A phenylalanine on a loop of ClpS marked one side of the site examined here, which continued across neighbouring strands and loops to a helix. The target was the ATP-dependent Clp protease adapter protein ClpS from Roseibium, and the binder was a nanobody of 122 residues. All structures and binding outcomes described here were predicted, not measured.

Target sequence: MSDTNLKPRTKPRIKAERPKLYRVVLLNDDFTPREFVVMVLKGEFRLDSSQAEIVMLTAHQKGACVVSVYPKDVAETKADRAVAAAQKHGYPLQFTVEPEE

Starting nanobody: QVQLQESGGGLVQAGGSLRLSCAVSGSSLSIFTMGWYRQAPGKQREFVASITRKGKTNYRDSVKGRFTISRDNAKNTVYLQMNSLKPEDTAVYYCNARYLDRGGGLQVKRYWGQGTQVTVSS

A model of the two together, with the target as the first chain:
């Protein structure tokens, strides 16, 4: 048996009111201008300039980057609005929403 | 392993229609965001249309109302219906698939087809 104490993988908190969290993931597309990506990250996801730059550059290097984490409905709404803003400009910018581990 | 095969290109008169198909093999279509891109001689490859896993679509402005992207997960195929074609739509059209791979870290995998020629004569 390991020396570390095993904790339950899932355990309700006292109130059992922990919201399930979802991460918004930016997908790189090579066609959306970097300045537009940064503008969306700051405007919709409230990242500051340095955070937005890091996310944009990481997505450029690795193809994807986690933007932020929210309850499901909030994550989906923010991702949908970000995609809609890109659609207005004809850019293929995409975000996905997935459960945080 | 993942392969994309475009078909349906050809010569058509202005005002005509074509339907492009992109058959995906080596993986289920359902995990991809799919797109169509095009490249005319002497120009850079440009975005035409995309469709997410959930079916949300996006189009470049110059094709809105004329082109429709759709996906059929049961046939593992993505389509681009092109109506009211114009000579400026002449290009090689490429299918693109994007997949978020979590197995080796958070990375996007991208796949391109070989392209299909669309020629719109005046």

Residues were numbered sequentially along each chain, not by an antibody scheme. In the starting model, the target's loop phenylalanine, Phe31, lay against the nanobody's framework residues Tyr37 and Trp112. CDR2 met the target around Gln87, while CDR3 reached from Asn28 to Glu98. Every edit was made in the nanobody, and each variant was compared with its parent, the best design up to that point.

The first variant combined Thr57→Asp in CDR2 with Leu106→Met in CDR3. The backbone of Thr57 had hydrogen-bonded to the target's Gln87, and Leu106 had rested on its Val25. This variant was predicted to bind less tightly than the parent and was set aside. No reliable pose emerged, so the contacts offered no explanation.

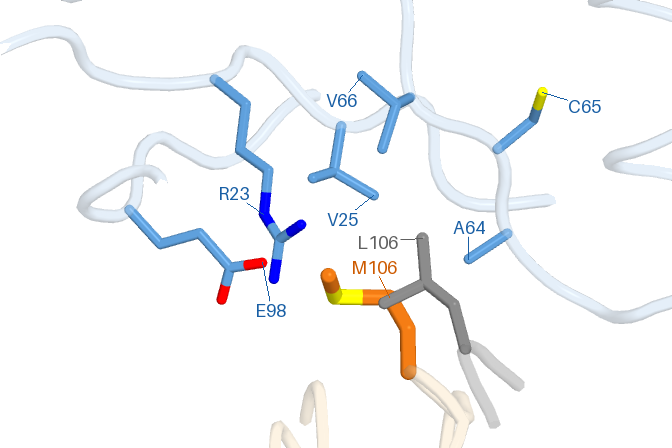
Leu106→Met near the target's Val25, Ala64 and Cys65, with the old side chain in gray, the new one in orange and target residues in blue. These views use one predicted model apiece and draw its polar contacts as dashes; the text goes by what most predictions agree on, which may be fewer bonds.

Ser50→Trp in CDR2 was paired with Arg110→Lys in CDR3. Ser50 had only grazed the target's Gln94, and Arg110 had hydrogen-bonded to the backbone of its Asn28. Predicted binding improved, and both edits were carried forward. Trp50 covered the target's Val83, Pro92 and Gln94 and hydrogen-bonded to the Pro92 backbone, while Lys110 formed a salt bridge with its Asp30. The nanobody's Thr33 and Arg98 also gained hydrogen bonds to Gln94. The indole probably filled space that serine had left empty, although either edit could have supplied the gain.

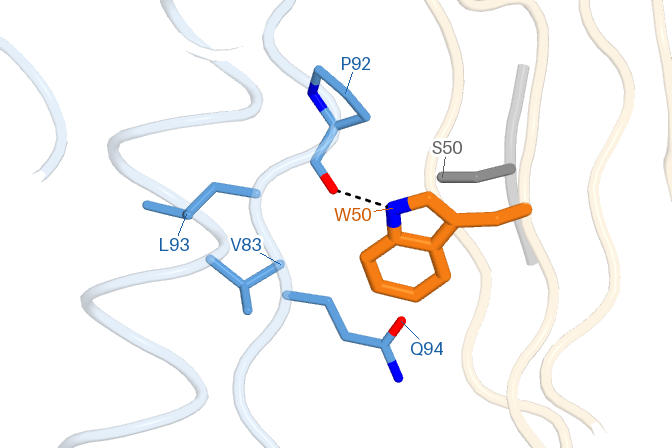
Ser50→Trp with the target's Val83, Pro92, Leu93 and Gln94.

Gln107→Ser and Val108→Ala shortened adjacent CDR3 side chains. Gln107 had scarcely reached the target's Lys62, and Val108 had sat against its Gly63. With these edits introduced, the prediction was for tighter binding, and the variant became the parent. Ser107 lay against Lys62, Ala108 kept the Gly63 contact and added a backbone-to-backbone hydrogen bond with Lys62, and the nanobody's Leu106 gained contact with the target's Cys65. Smaller side chains may have let the two main chains settle closer together.

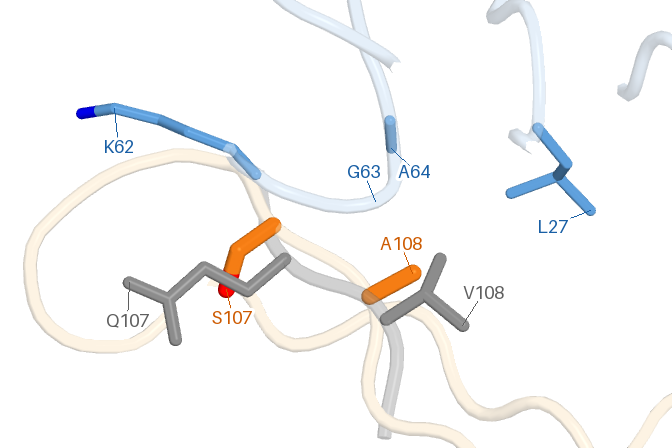
Val108→Ala and Gln107→Ser beside the target's Lys62, Gly63 and Ala64.

Trp50→Phe came with the reversion Lys110→Arg. Trp50 had spanned the target's Val83, Pro92 and Gln94, and Lys110 had paired with its Asp30. The complex was expected to form less readily, and the parent was retained. Arg110 preserved the salt bridge, but Phe50 lost both the Val83 contact and the hydrogen bond to Pro92, and the nanobody's Arg98 lost its bond to the target's Asn28 backbone. The smaller ring, which lacks the indole NH, was the likelier cause, though it was not tested alone.

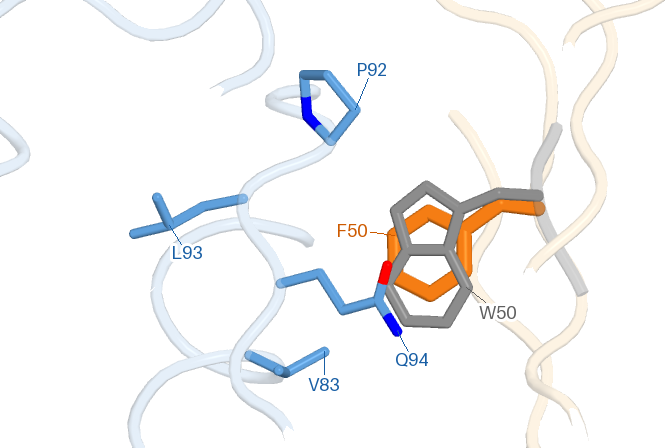
Trp50→Phe with the target's Val83, Pro92 and Gln94.

Thr33→Leu in CDR1 was combined with Ala108→Asp. Thr33 had hydrogen-bonded to the target's Gln94, and Ala108 had adjoined its Lys62 and Gly63. The variant was predicted to bind far less tightly than the parent and was discarded. It could not be placed on the target with confidence. A carboxylate pressed against the target's backbone would plausibly be costly, but Leu33 could also have contributed.

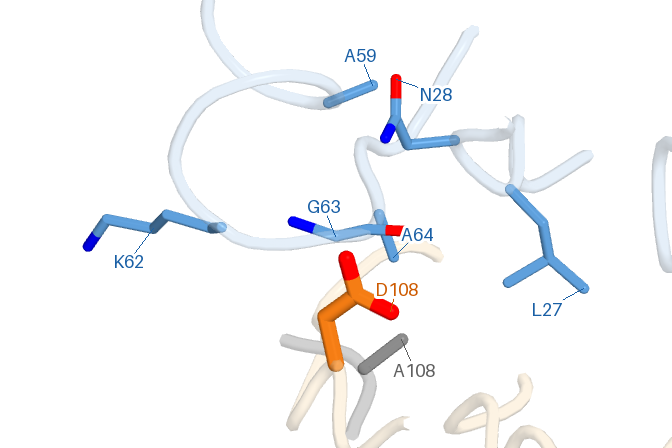
Ala108→Asp, with the variant laid onto the earlier design's pose, near the target's Leu27, Lys62 and Gly63.

Asn58→Thr altered a CDR2 residue that had leaned on the target's Gln87. Modelled binding suffered, and Asn58 stayed. Thr58 touched both Val83 and Gln87 of the target, but the nanobody lost the hydrogen bonds from Trp50 to Pro92 and from Arg98 to Asn28, along with the contact between its Phe47 and the target's Tyr91. The branched side chain may have nudged the nanobody out of its seating, at a cost greater than the added contact repaid.

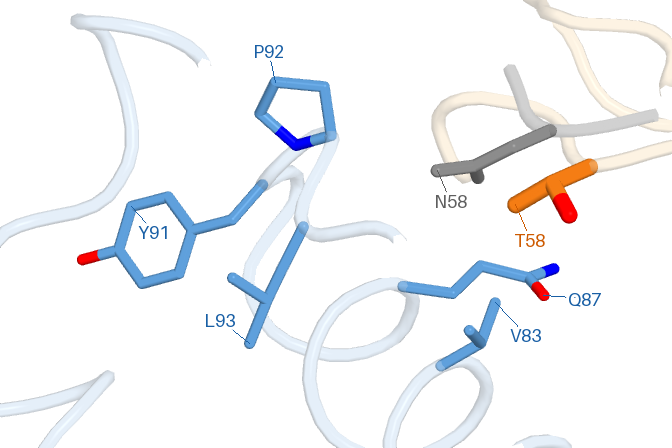
Asn58→Thr with the target's Val83, Gln87, Tyr91 and Pro92.

Arg102→Tyr replaced a CDR3 residue that had formed a salt bridge with the target's Glu98 while lying close to its positively charged Arg23. The prediction showed tighter binding, and the edit was kept. Tyr102 only brushed those two residues. However, the nanobody's Arg53 took up a salt bridge with Glu98, and its Leu100 gained contacts with the target's Leu27 and Glu98. A neutral side chain probably relieved the repulsion from Arg23 while another arginine satisfied the acid.

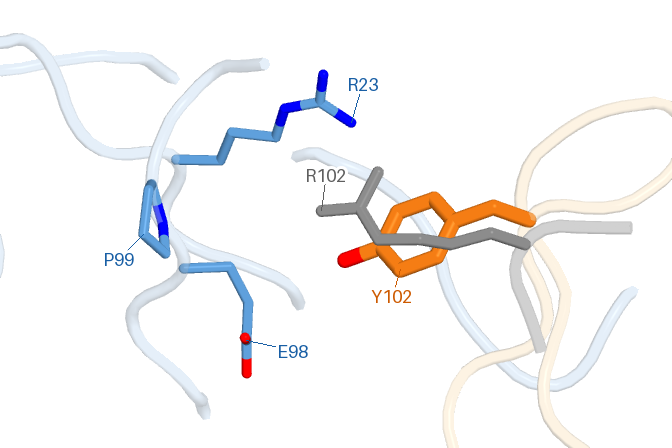
Arg102→Tyr with the target's Arg23, Glu98 and Pro99.

Trp50→Thr and Ala108→Leu were made together, changing the ring over the target's Val83, Pro92 and Gln94 and the methyl group beside its Gly63. The complex was predicted to form much less readily, and neither edit was kept. Thr50 offered only a hydrogen bond to Gln94. Leu108 reached the target's Leu27 and Asn28 and kept the backbone bond, but the nanobody's Ser107 left Lys62 and its Thr33 left Gln94. Lost aromatic coverage and added bulk in CDR3 may both have mattered.

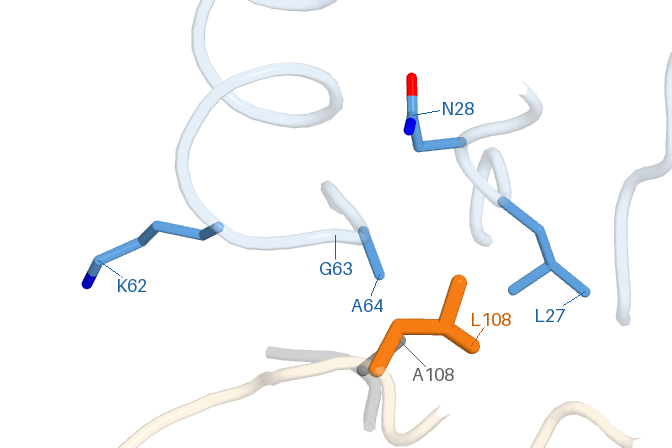
Ala108→Leu, made alongside Trp50→Thr, with the target's Leu27, Asn28, Lys62 and Gly63.

Ala108→Leu was also combined with Thr52→Val in CDR2. Thr52 had been at the fringe of the target's Gln94, and Ala108 had been bonded to the backbone of its Lys62. This variant was expected to bind far less tightly, so the parent stood. Val52 remained marginal. Leu108 touched the target's Leu27 and Gly63 but lost the backbone bond, while Ser107 and Leu106 lost contact with the target's Lys62 and Ala64, respectively. Both leucine variants thus suggested that bulk here pried CDR3 away, although neither isolated the edit.

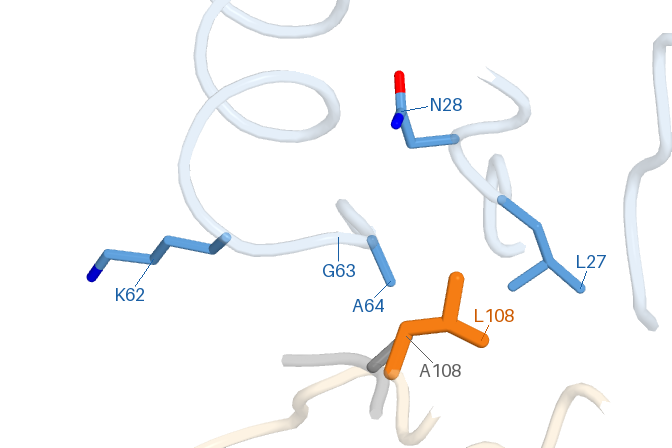
Ala108→Leu, made alongside Thr52→Val, with the target's Leu27, Lys62, Gly63 and Ala64.

Arg98→Lys changed a CDR3 residue that had hydrogen-bonded to the backbone of the target's Asn28. Predicted binding was essentially unaffected, and the parent kept its arginine. Lys98 made the same bond, suggesting that either long, basic donor could serve.

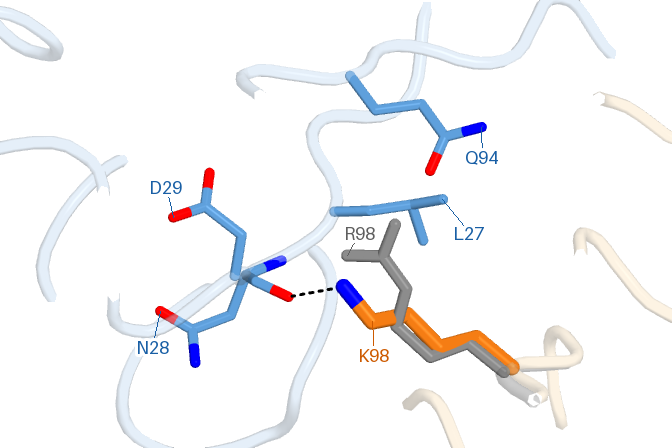
Arg98→Lys with the target's Leu27, Asn28, Asp29 and Gln94.

Thr33→Phe was paired with Tyr59→Asp in CDR2. Thr33 had touched and hydrogen-bonded to the target's Gln94, whereas Tyr59 had hardly met its Gln87. Introducing the pair gave tighter computed binding, and both were carried forward. Phe33 lay across the target's Leu27 and Thr96, and Asp59 remained peripheral. The nanobody's Arg98 regained a hydrogen bond to Gln94, and its Tyr102 formed one to the target's Glu98. Aromatic packing on the strands was the more evident explanation, but a contribution from Asp59 could not be excluded.

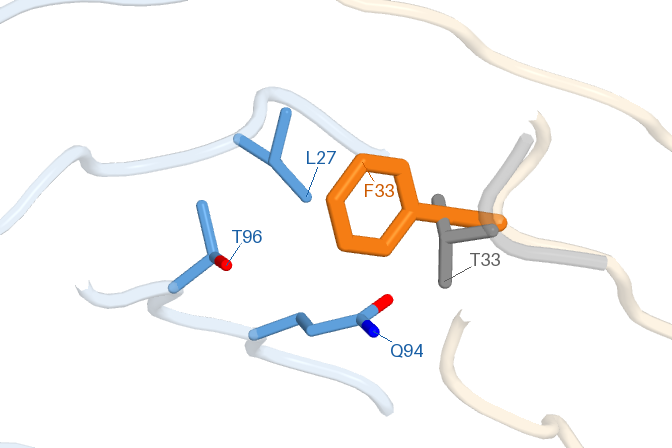
Thr33→Phe with the target's Leu27, Gln94 and Thr96.

Ser107→Ala removed the hydroxyl from a residue lying against the target's Lys62. The complex was expected to form about as readily as before, and Ser107 was retained. Ala107 kept the contact, so the hydroxyl appeared dispensable.

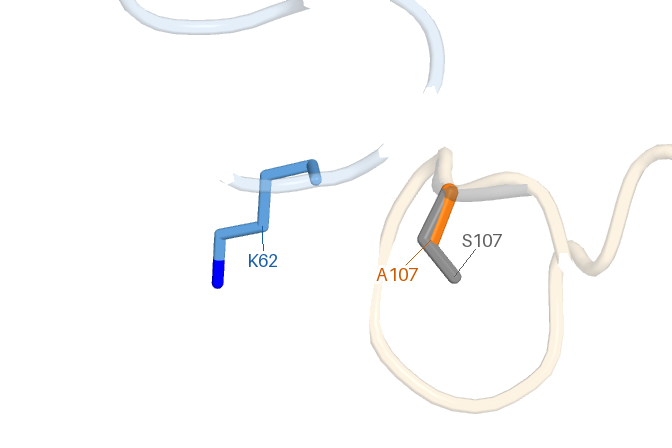
Ser107→Ala beside the target's Lys62.

Phe33→His accompanied Asn58→Tyr. Phe33 had covered the target's Leu27 and Thr96, and Asn58 had both touched and hydrogen-bonded to its Gln87. The variant was predicted to bind much less tightly and was dropped. His33 kept Thr96 and bonded to the target's Glu98 but left Leu27, while Tyr58 moved to the target's Asp80 and Val83. The nanobody's Trp50 lost its hold on Val83 and Pro92. The new hydrogen bonds apparently came with a shifted pose, perhaps because tyrosine competed with Trp50 for space.

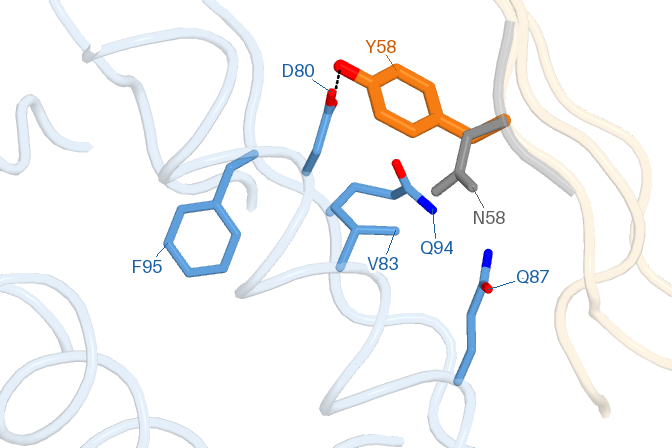
Asn58→Tyr, with the old binder laid onto the new pose, near the target's Asp80, Val83 and Gln87.

Phe33→Val was combined with Asp59→Gln, replacing the ring on the target's Leu27 and Thr96 and a residue just within reach of its Gln87. Modelled binding suffered greatly, and the parent was unchanged. Val33 touched Leu27 alone, and Gln59 made no stable contact. Valine was probably too short to bridge the two strand residues, though removing the charge at position 59 may also have counted.

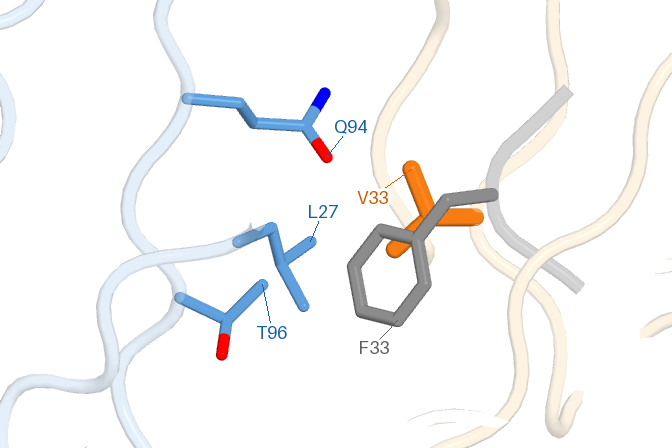
Phe33→Val with the target's Leu27, Gln94 and Thr96.

Leu100→Thr changed a CDR3 side chain that had nestled against the target's Leu27 and Glu98. With this single edit, the prediction was for far looser binding, and leucine was kept. No dependable pose was obtained. The shorter, more polar threonine presumably could not replace leucine's nonpolar packing.

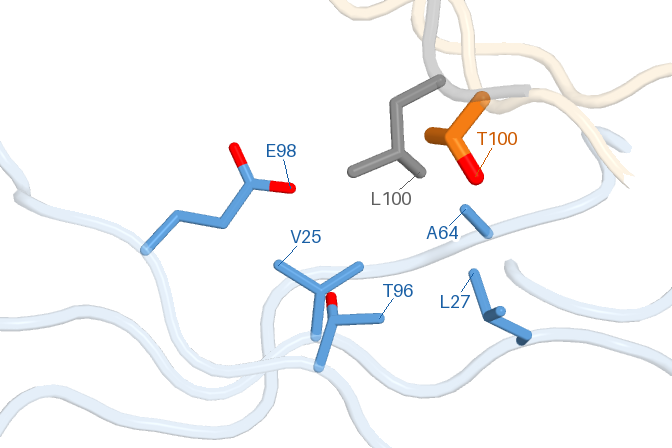
Leu100→Thr among the target's Val25, Leu27, Thr96 and Glu98.

Leu100→Asn and Lys110→Tyr altered that same contact with the target's Leu27 and Glu98 and the salt bridge to its Asp30. The complex was predicted to form far less readily, and both edits were rejected. The pose was again uncertain. A polar amide beside Leu27 and the loss of a charge partner for Asp30 were both plausible liabilities, but they could not be separated.

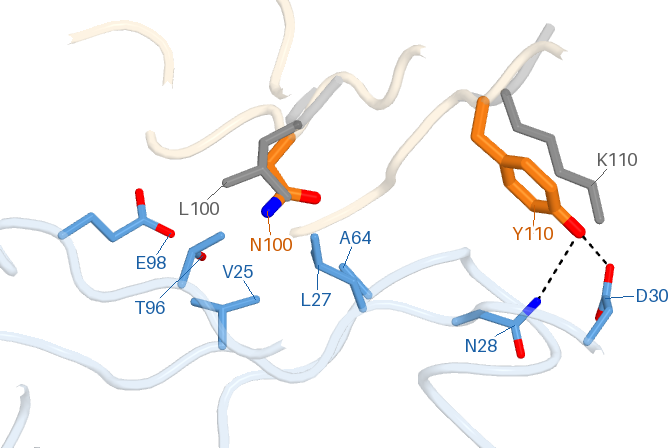
Leu100→Asn and Lys110→Tyr with the target's Leu27, Asp30 and Glu98.

Arg53→Pro in CDR2 was paired with Leu100→Arg. Arg53 had hydrogen-bonded to the target's Thr96 and formed a salt bridge with its Glu98, while Leu100 had contacted its Leu27 and Glu98. The variant was expected to bind far less tightly than the parent and was not pursued. Pro53 made no lasting contact. Arg100 paired with Glu98 but gave up Leu27 and approached the target's Arg23. This resembled the earlier arrangement at Arg102, and the salt bridge probably could not offset the repulsion and lost contacts.

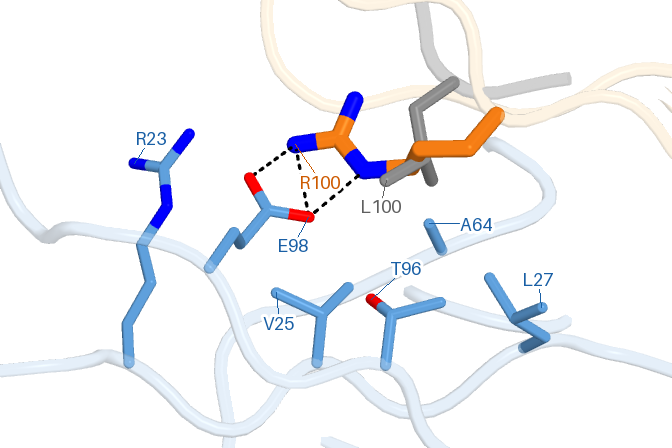
Leu100→Arg with the target's Arg23, Leu27 and Glu98.

Ala108→His enlarged the residue that had touched the target's Gly63 and bonded to the backbone of its Lys62. Predicted binding suffered severely, and alanine stayed. His108 kept both interactions and added a hydrogen bond to the Gly63 backbone, while the nanobody's Tyr102 lost its bond to the target's Glu98. These contacts did not account for so large a decline, but the single edit supported the inference that this position tolerated bulk poorly.

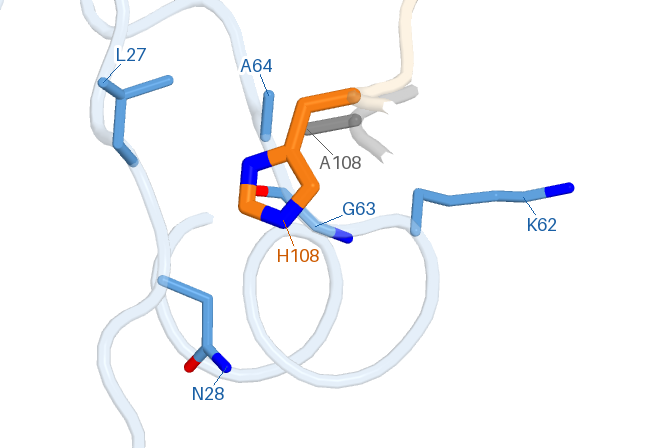
Ala108→His with the target's Leu27, Asn28, Lys62 and Gly63.

Ser107→Ala and Ala108→Phe changed the pair lying along the target's Lys62 and Gly63. Introducing them gave far looser predicted binding, and the parent was retained. The model found no convincing pose. Because Ser107→Ala alone had made little difference, phenylalanine was the probable cause, in keeping with the other large residues at position 108.

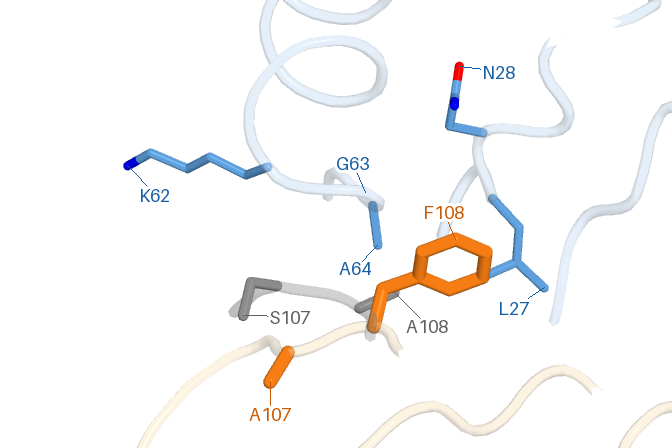
Ala108→Phe and Ser107→Ala near the target's Leu27, Lys62 and Gly63.

The best design overall was the variant that added Thr33→Phe and Tyr59→Asp to the previously retained Ser50→Trp, Arg102→Tyr, Gln107→Ser, Val108→Ala and Arg110→Lys. It was predicted to bind far better than the starting nanobody, and its interface was modelled with confidence.

Final nanobody: QVQLQESGGGLVQAGGSLRLSCAVSGSSLSIFFMGWYRQAPGKQREFVAWITRKGKTNDRDSVKGRFTISRDNAKNTVYLQMNSLKPEDTAVYYCNARYLDYGGGLSAKKYWGQGTQVTVSS

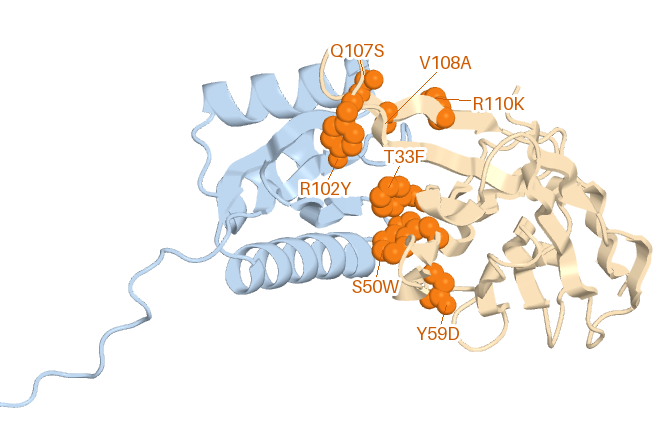
The whole final complex, with the target in pale blue, the binder in pale orange and the side chains that differ from the start as orange spheres.

Taken together, the predictions favored a binder that covered the target's nonpolar patches with well-fitted side chains: Trp50 over Val83 and Pro92, Phe33 across Leu27 and Thr96, and Leu100 against Leu27. The nanobody's Tyr37, Arg45 and Trp112 enclosed the target's Phe31, its Phe47 met Pro92, and its Leu106 lay on Val25, Ala64 and Cys65, although none of these was varied alone. Beside the target's Lys62 and Gly63, the models favored small residues, with serine or alanine at binder position 107 and alanine at 108, allowing the backbones to hydrogen-bond.

Among polar contacts, the favored design placed Asn58 at the target's Gln87 and a long basic donor from position 98 at its Asn28 backbone. The binder's Arg53, Lys56 and Lys110 paired with the target's Glu98, Asp80 and Asp30, respectively, while position 102, near the target's Arg23, fared better as neutral tyrosine. The predictions disfavored positive charge close to Arg23, bulky or acidic residues at binder position 108, polar replacements for Leu100 and smaller substitutes for Trp50 or Phe33. Added hydrogen bonds did not rescue variants that disturbed this fit.